Designing an antibody Fv against a Sel1 repeat protein

A phenylalanine on one of the target's helices marked this site, with an arginine a turn away and a glycine-rich loop farther off. The target was a Sel1 repeat family protein from Mortierellaceae, possibly a single domain of it.

Target sequence: MEWYLKAASQGCAAAQINIGVLYEQGHGVPQDYAQAADWYFRAARHGLVDAQHNIGVFFELGQGLPQDYSKAMEWYQKAAEKGHLGSRERLVALKEQGHGVRKDTKKQGILRRFFN

Starting Fv: VH: EVQLQQSGPELVQPGASVKISCKTSGYNFTSNKMHWVKQSHGKSLEWIGGIDPFNGKTSYKQSFKDKATLTVDKSSSTAYMELNSLTSEDSAVYYCATNSFKYWGQGTLVTVSA VL: DILLTQSPAILSVSPGERVSFSCRASQSVISLLHWFQQRINGSPRLLIEYGEDLVSGIPSRFSGSGSGTDFTLTINSVESEDIADYYCQQSYKTPLTFGSGTKLEIK

Structure prediction before any mutation:
């Protein structure tokens, strides 16, 4: 933890996301989703794609941030534009659940799988 | 491009109701919460409430819970706010805005004549 | 409710000067603090998201800093078109709240 804090104070995005992960998992510190989110925002400001994805997850699940699907999709879009595959998959899934463009669903599971 | 076009100004009597529209275009209406904001003359912005156009779920600031009613019409991509039992304290400009607050309507002036 | 306290209420500066706007939250909002400009007779205009993220199309002379409870908006070199009211807003908890605003005047 202390080594990461020194690197993070110097603007190292990799250290910042690692601190976020430690708070998310409660490793070496008590678990704290709000603190994890704060460190992910710091890392995302340096363009770290994995931090942008993690912010999206926090909005989607309401972990440390208030649940908000439209904001989750905004953050996933940022990461997906930089090639993050997991974010692209979450965007597709959320659109199929009716948070996006398409509302036309007859059989949720089957139709969602065929939404290529 | 994204546009939020609000209905025109209203001059109304105390005790009346008014329904303000916010017609949207240029984005997916149902994927983006809509917020409503009040601004009295010379004062700050005050959040009234928000509505999720997908399922119609609303949230309100407590002071507006009995004053404002938020609705949507998905087929016309239009959000509405109805203000009831108007008093002079309700005279203000009212804005609609997207969930990110990146896009705002032009504002609707409501004047409640004393 | 999360109270956002903006100071000062009025800033009066000359063109080209650096100016900073302060916003203090009554409790942590993490980075869910955003800055708006409102010119006379205009709608609010989003400048900065999430404490520090400059919105596309906003001039680079605007910047934001801070997290938690203390946030700052800075205009590095003020221009006459920057005459406006400036508001902070938090999206961490409902009710969403705005600060009382800071009026920027140009001498």
């Amino acid at each position: 933890m202390e080594w990461y804090l020194k690197a993070a104070s110097q603007g190292c995005a990799a250290a910042q996301i690692n601190i976020g992960v430690l708070y998310e998992q409660g490793h070496g510190v008590p678990q704290d989703y709000a603190q994890a989110a704060d460190w992910y925002f710091r890392a995302a400001r340096h363009g770290l794609v994995d931090a942008q994805h993690n912010i999206g997850v926090f909005f989607e699940l309401g972990q440390g941030l208030p649940q908000d699907y439209s904001k989750a999709m905004e953050w996933y879009q940022k990461a997906a534009e930089k090639g993050h595959l997991g974010s692209r998959e979450r965007l597709v899934a959320l659109k199929e659940q009716g948070h996006g463009v398409r509302k036309d669903t007859k059989k949720q599971g089957i139709l969602r799988r065929f939404f290529n | 491009e994204v546009q939020l076009q609000q209905s025109g100004p209203e001059l109304v009597q105390p005790g009346a109701s008014v329904k303000i529209s916010c017609k949207t275009s240029g984005y997916n209406f149902t994927s983006n919460k809509m917020h409503w904001v009040k601004q009295s003359h010379g004062k700050s912005l005050e959040w009234i409430g928000g509505i999720d156009p997908f399922n119609g779920k609303t949230s309100y600031k407590q002071s507006f819970k009995d004053k404002a009613t938020l609705t949507v019409d998905k087929s016309s991509s239009t959000a509405y706010m109805e203000l009831n039992s108007l008093t002079s304290e309700d005279s203000a400009v009212y804005y609609c805005a997207t969930n990110s607050f990146k896009y705002w309507g032009q504002g609707t002036l409501v004047t409640v004549s004393a | 409710d999360i109270l956002l306290t903006q100071s000062p209420a009025i800033l009066s500066v000359s063109p080209g000067e650096r100016v900073s706007f302060s916003c203090r939250a009554s409790q942590s909002v993490i980075s869910l603090l955003h800055w708006f400009q409102q010119r006379i007779n205009g709608s609010p205009r989003l400048l900065i998201e999430y404490g520090e993220d400059l919105v596309s199309g906003i001039p680079s002379r605007f910047s934001g800093s801070g997290s938690g409870t203390d946030f700052t908006l800075t205009i590095n070199s003020v221009e006459s078109e920057d005459i406006a009211d400036y508001y902070c807003q938090q999206s961490y908890k409902t009710p969403l709240t705005f600060g009382s605003g800071t009026k920027l005047e140009i001498k």

All structures and effects here came from computational prediction, and none was confirmed by experiment. Numbering runs sequentially along each chain. Binder residues are marked heavy or light, and unmarked residues belong to the target. Each candidate was compared with the parent sequence, the best design up to that point.

1. The first candidate was heavy T30N + light Y50R. Heavy T30 only grazed G100, whereas light Y50 lay against F41, F59 and W75 and hydrogen-bonded to W75 and, through backbone, R45. This binder was predicted to engage the target far less tightly than the parent sequence. No reliable pose emerged. Arginine probably suited an aromatic patch flanked by positive charges poorly, though neither mutation was tested alone.

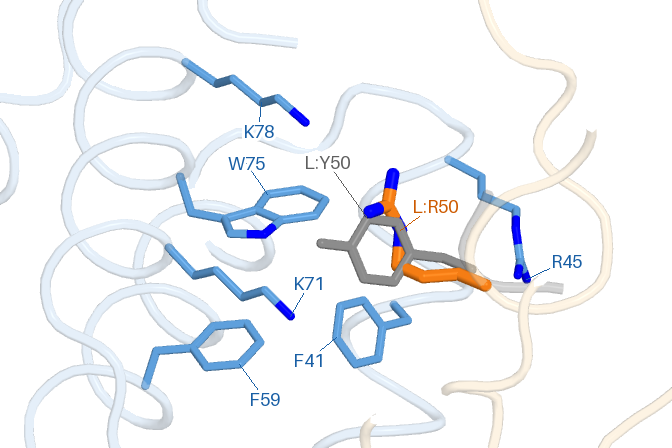
Light Y50R near F41, R45, F59 and W75, with the old side chain gray, the new one orange and target residues blue. The close-ups each come from a single predicted structure, whose polar contacts are dashed; the description keeps to bonds found in a majority of the models.

2. Heavy F54N + light I30Y replaced a ring resting on G98 and an isoleucine fitted against A34, A37 and D38. The pair presumably made a far inferior binder. Heavy N54 found no stable contact, while light Y30 met A34, Q35 and D38 and hydrogen-bonded to D32. The pose shifted and heavy N99 lost its hydrogen bonds, perhaps because tyrosine was too bulky for that helix face.

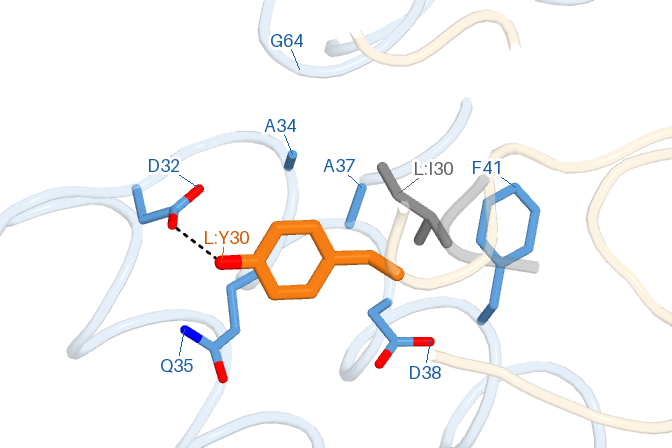
Light I30Y beside D32, A34, Q35, A37 and D38.

3. Heavy S31G + heavy N32L changed two CDR-H1 residues that brushed S70, the serine also skimming H99 and G100. The prediction classed this candidate as affinity-enhancing, and it became the parent sequence. Heavy G31 made a backbone-to-backbone hydrogen bond with G100, heavy L32 settled against V101, and heavy N28 reached the G98 backbone. Glycine plausibly allowed a closer approach while leucine added hydrophobic contact, together outweighing a lost bond between light Y50 and W75.

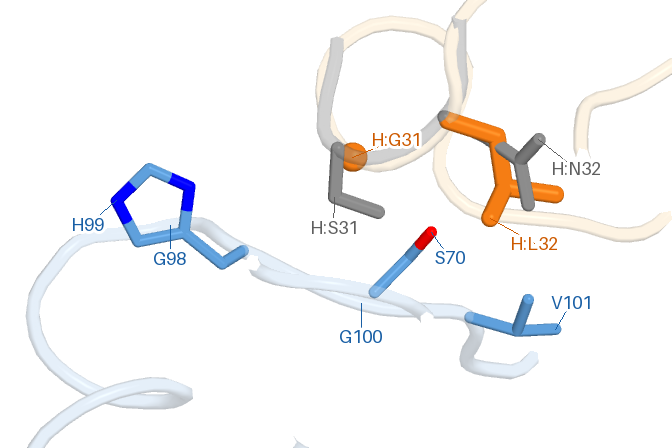
Heavy S31G + heavy N32L near S70, G100 and V101, with the old binder laid onto the new pose.

4. Light S91D altered a CDR-L3 serine that by then had only slight contact with P66 and K71. Put simply, the modelled binder stuck more tightly, and the mutation was carried forward. The aspartate formed a salt bridge with K71, the likely source of this single mutation's gain.

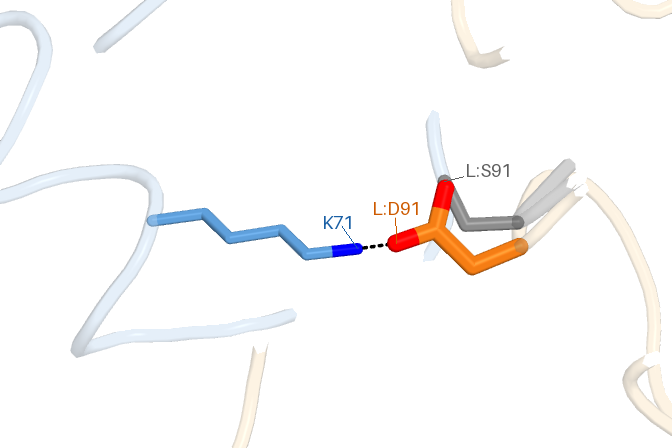
Light S91D next to K71.

5. Heavy K102D + light Y50E changed a lysine paired with E74 and the tyrosine on the aromatic patch. With both in the sequence, computed affinity was lower. Heavy D102 paired with R102 and light E50 with K71, but light E50 no longer reached F59 and light L32 left F41. The new salt bridges apparently could not repay the lost packing and E74 pairing.

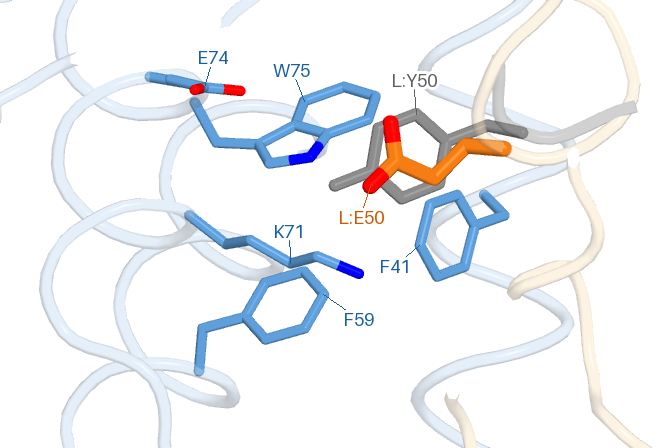
Light Y50E among F41, F59, K71 and W75.

6. Heavy L32F + light L32K replaced the leucine against V101 and the leucine nestled among F41, F59, L65 and P66. The pair was expected to weaken binding greatly. No trustworthy pose was found. Burying a charge in that hydrophobic cluster seemed the likelier problem, although the larger heavy-chain ring may have contributed.

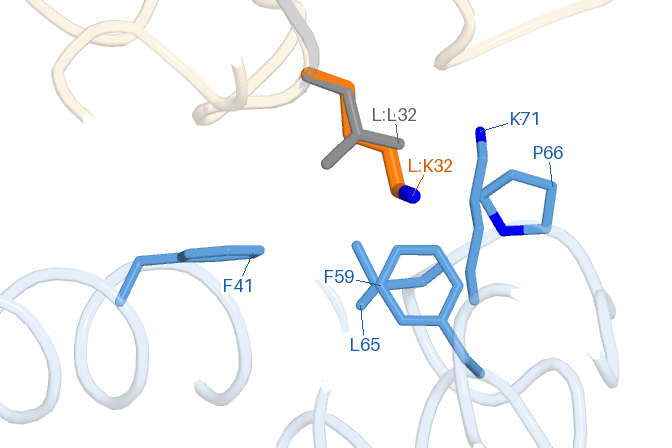
Light L32K near F41, F59, L65 and P66, with the variant laid onto the earlier design's pose.

7. Heavy G26A + light Y50D changed a glycine in glancing contact with K103 and, again, the tyrosine against F41, F59 and W75. This binder was predicted to engage the target less tightly than the parent sequence. Heavy A26 made no lasting contact, and heavy K102 lost E74. Light D50 paired with K71 and kept the backbone bond to R45, but gave up the aromatic packing, which probably mattered more.

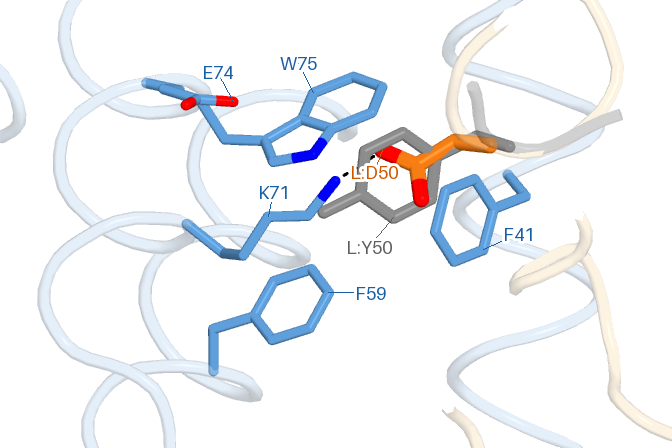
Light Y50D with F41, F59, K71 and W75.

8. Heavy F54L + light Y50H exchanged a phenylalanine then just skimming Q97 and the same tyrosine. For binding, the candidate was presumably inferior to the parent sequence. Heavy L54 brushed H99, while light H50 kept F41, W75 and the R45 bond but missed F59. The smaller ring seemed to cover the patch incompletely.

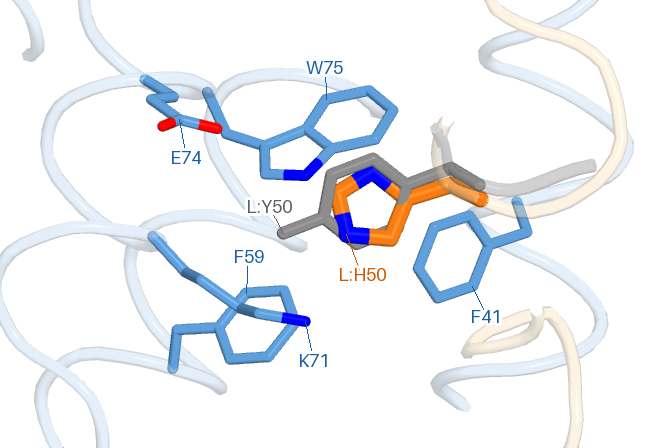
Light Y50H facing F41, F59 and W75.

9. Light I30V + light D91I shortened the side chain against A34, A37, D38 and F41 and replaced K71's salt-bridge partner. The computed classification was strongly affinity-reducing. In a shifted pose, light V30 lost A37 and F41, light I91 leaned on P66, and heavy L32 left V101. Losing the charge pair and some packing together probably unseated the Fv.

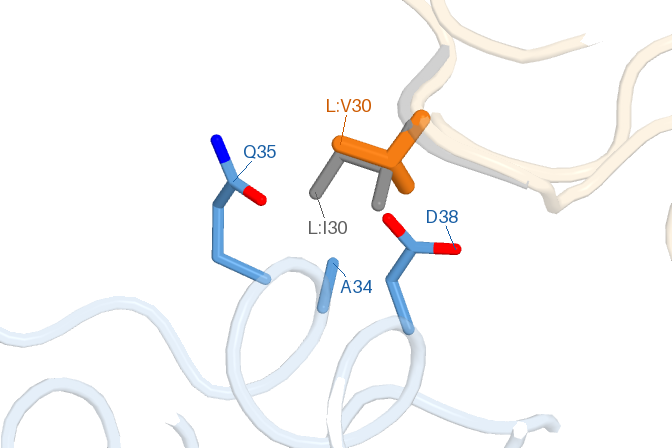
Light I30V near A34, Q35 and D38, with the old binder laid onto the new pose.

10. Heavy F54L + light L32D involved the marginal contact with Q97 and the leucine among F41, F59, L65 and P66. In short, the binder was predicted to stick far less tightly. It could not be placed with confidence. Both charges had now fared badly at light 32, suggesting a need for a nonpolar side chain, though each came with another mutation.

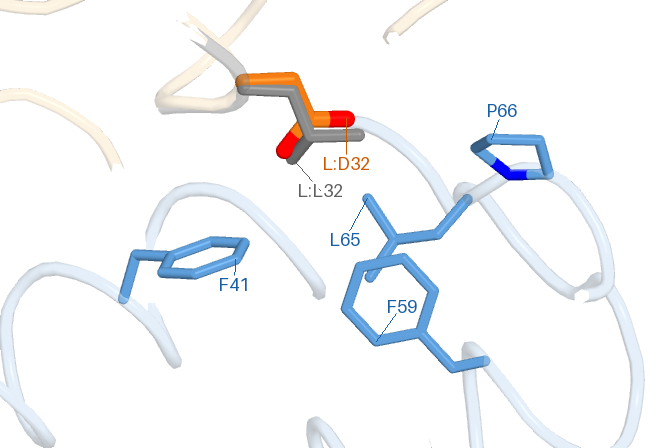
Light L32D near F41, F59, L65 and P66, with the variant laid onto the earlier design's pose.

11. Light Y92F removed the hydroxyl from a ring that loosely touched A34, G64 and P66. With it in place, predicted affinity was essentially unchanged, and the parent sequence stood. The phenylalanine still grazed G64 and P66, so the hydroxyl seemed to contribute little.

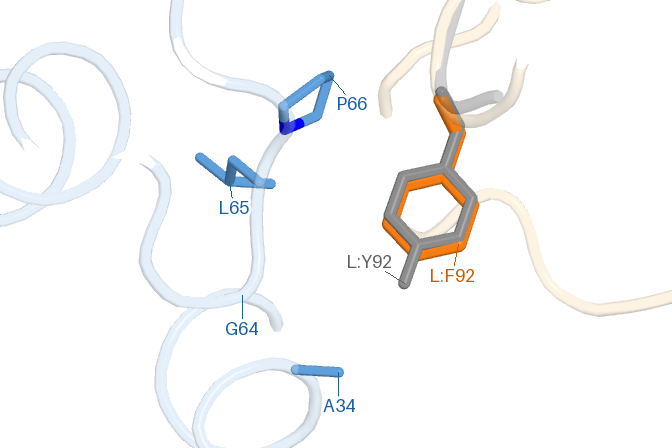
Light Y92F beside A34, G64 and P66.

12. Heavy N99Y + light S31A replaced an asparagine hydrogen-bonded to D68 and S70 and a serine that lay against F41 and bonded to R45. The pair was expected to improve binding and became the parent sequence. Heavy Y99 lay against V101 and E74, hydrogen-bonding to the latter, while light A31 kept F41. CDR-H1 also gained contacts with G100 and K103. The ring may have tied helix and loop together, but the credit could not be divided.

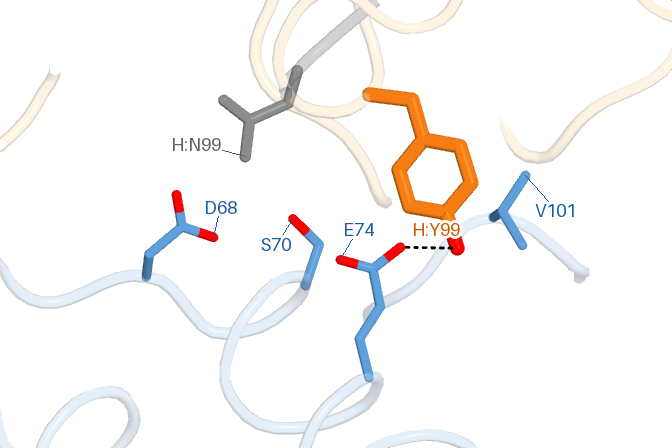
Heavy N99Y among D68, S70, E74 and V101.

13. Heavy T30S + heavy S100Y changed a threonine near G98 and a serine in faint contact with D68, S70 and K71. This binder was predicted to engage the target far less tightly. Heavy S30 had no stable contact. Heavy Y100 pressed against the serine's three neighbours and hydrogen-bonded to D68, but heavy N28 lost its hold on G100, V101 and K103. The added bulk may have levered CDR-H1 away.

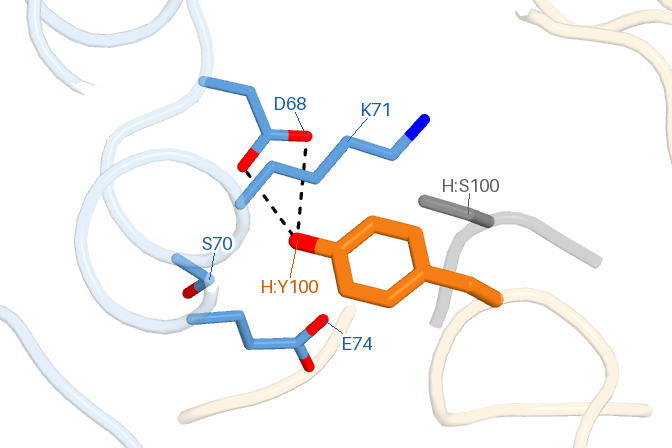
Heavy S100Y against D68, S70 and K71.

14. Heavy Y103K + light Y50W replaced a tyrosine without stable target contact and the one on the aromatic patch. The result was presumably a far inferior binder. Heavy K103 stayed off the target, and light W50 kept the patch and added K71, yet heavy N28 lost its bonds to G98, G100 and V101. The local contacts did not explain this, and either mutation could have disturbed the heavy chain's seating.

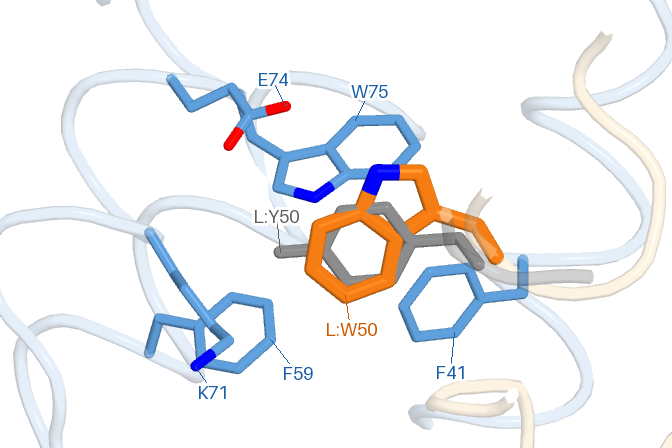
Light Y50W with F41, F59, K71 and W75.

15. Heavy L32M + heavy Y99R changed the leucine against G100 and V101 and the tyrosine spanning E74 and V101. The prediction classed the pair as affinity-reducing. Heavy M32 extended to S70 and heavy R99 formed a salt bridge with E74, but heavy G31 lost its bond to G100. The more flexible side chains perhaps held the target loop less well.

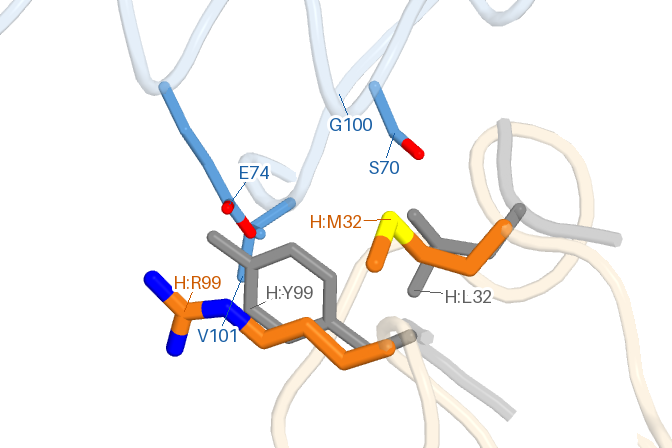
Heavy L32M + heavy Y99R near S70, E74, G100 and V101.

16. Heavy Y27I + light Y50R altered a residue at the edge of V101 and the tyrosine on F41, F59 and W75. Put plainly, the modelled binder stuck far less tightly. No dependable pose emerged, as in candidate 1, which made the shared arginine the likely cause.

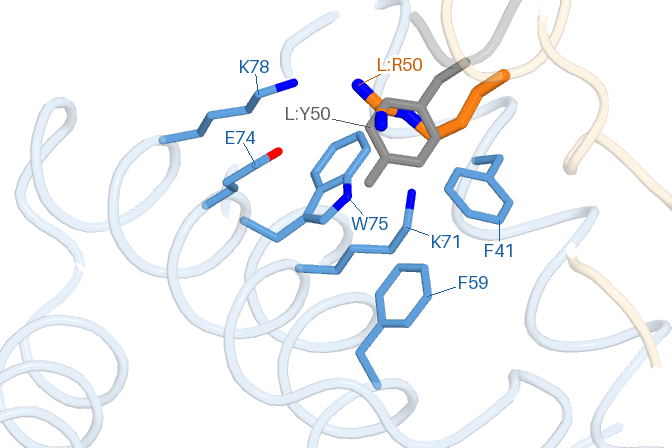
Light Y50R among F41, F59, K71, W75 and K78.

17. Heavy F54Q replaced a ring that now rested on G98 and H99. With glutamine there, computed affinity was about the same, and the parent sequence was kept. Heavy Q54 hydrogen-bonded to the Q97 backbone, while light L32 lost L65. A polar contact could apparently stand in for the ring.

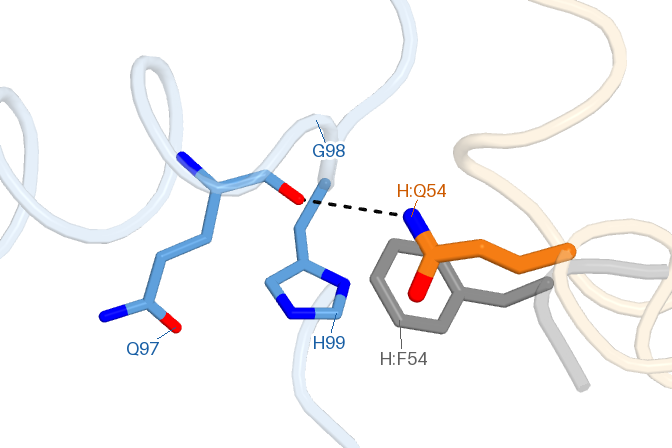
Heavy F54Q beside Q97, G98 and H99.

The best design was candidate 12, carrying heavy S31G + N32L + N99Y and light S31A + S91D. It had a confidently modelled interface and was predicted to bind far better than the starting Fv.

Final Fv: VH: EVQLQQSGPELVQPGASVKISCKTSGYNFTGLKMHWVKQSHGKSLEWIGGIDPFNGKTSYKQSFKDKATLTVDKSSSTAYMELNSLTSEDSAVYYCATYSFKYWGQGTLVTVSA VL: DILLTQSPAILSVSPGERVSFSCRASQSVIALLHWFQQRINGSPRLLIEYGEDLVSGIPSRFSGSGSGTDFTLTINSVESEDIADYYCQQDYKTPLTFGSGTKLEIK

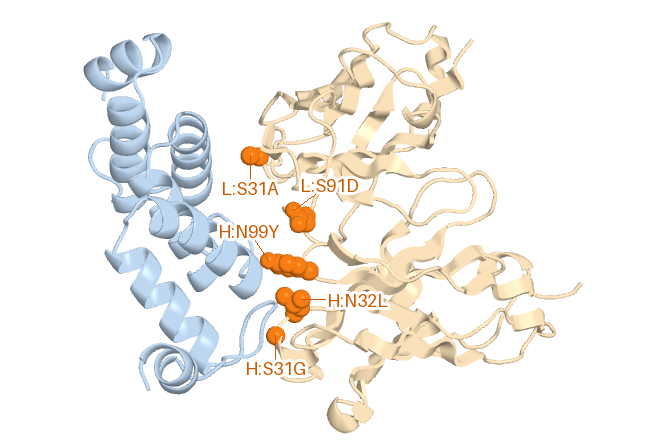
The final complex, with the target pale blue, the binder pale orange and side chains that differ from the start as orange spheres.

On the light chain, the predictions favored nonpolar cover for the surface around F41: tyrosine at light 50 against F41, F59 and W75, leucine at light 32, and isoleucine at light 30 beside a small residue at light 31. Charges belonged at the rim, with light D91 on K71, light E52 on R45 and heavy K102 on E74. For the loop from G98 to K103, they favored backbone hydrogen bonds from heavy N28 and heavy G31, with heavy L32 and heavy Y99 against V101. Heavy 54 tolerated glutamine and light 92 phenylalanine.

The predictions argued against charge at light 32, any tested replacement of light Y50, and tyrosine at light 30 or heavy 100, although all of that evidence came from paired mutations. New contacts did not pay when they came with the loss of aromatic packing or of the backbone bonds to the target loop.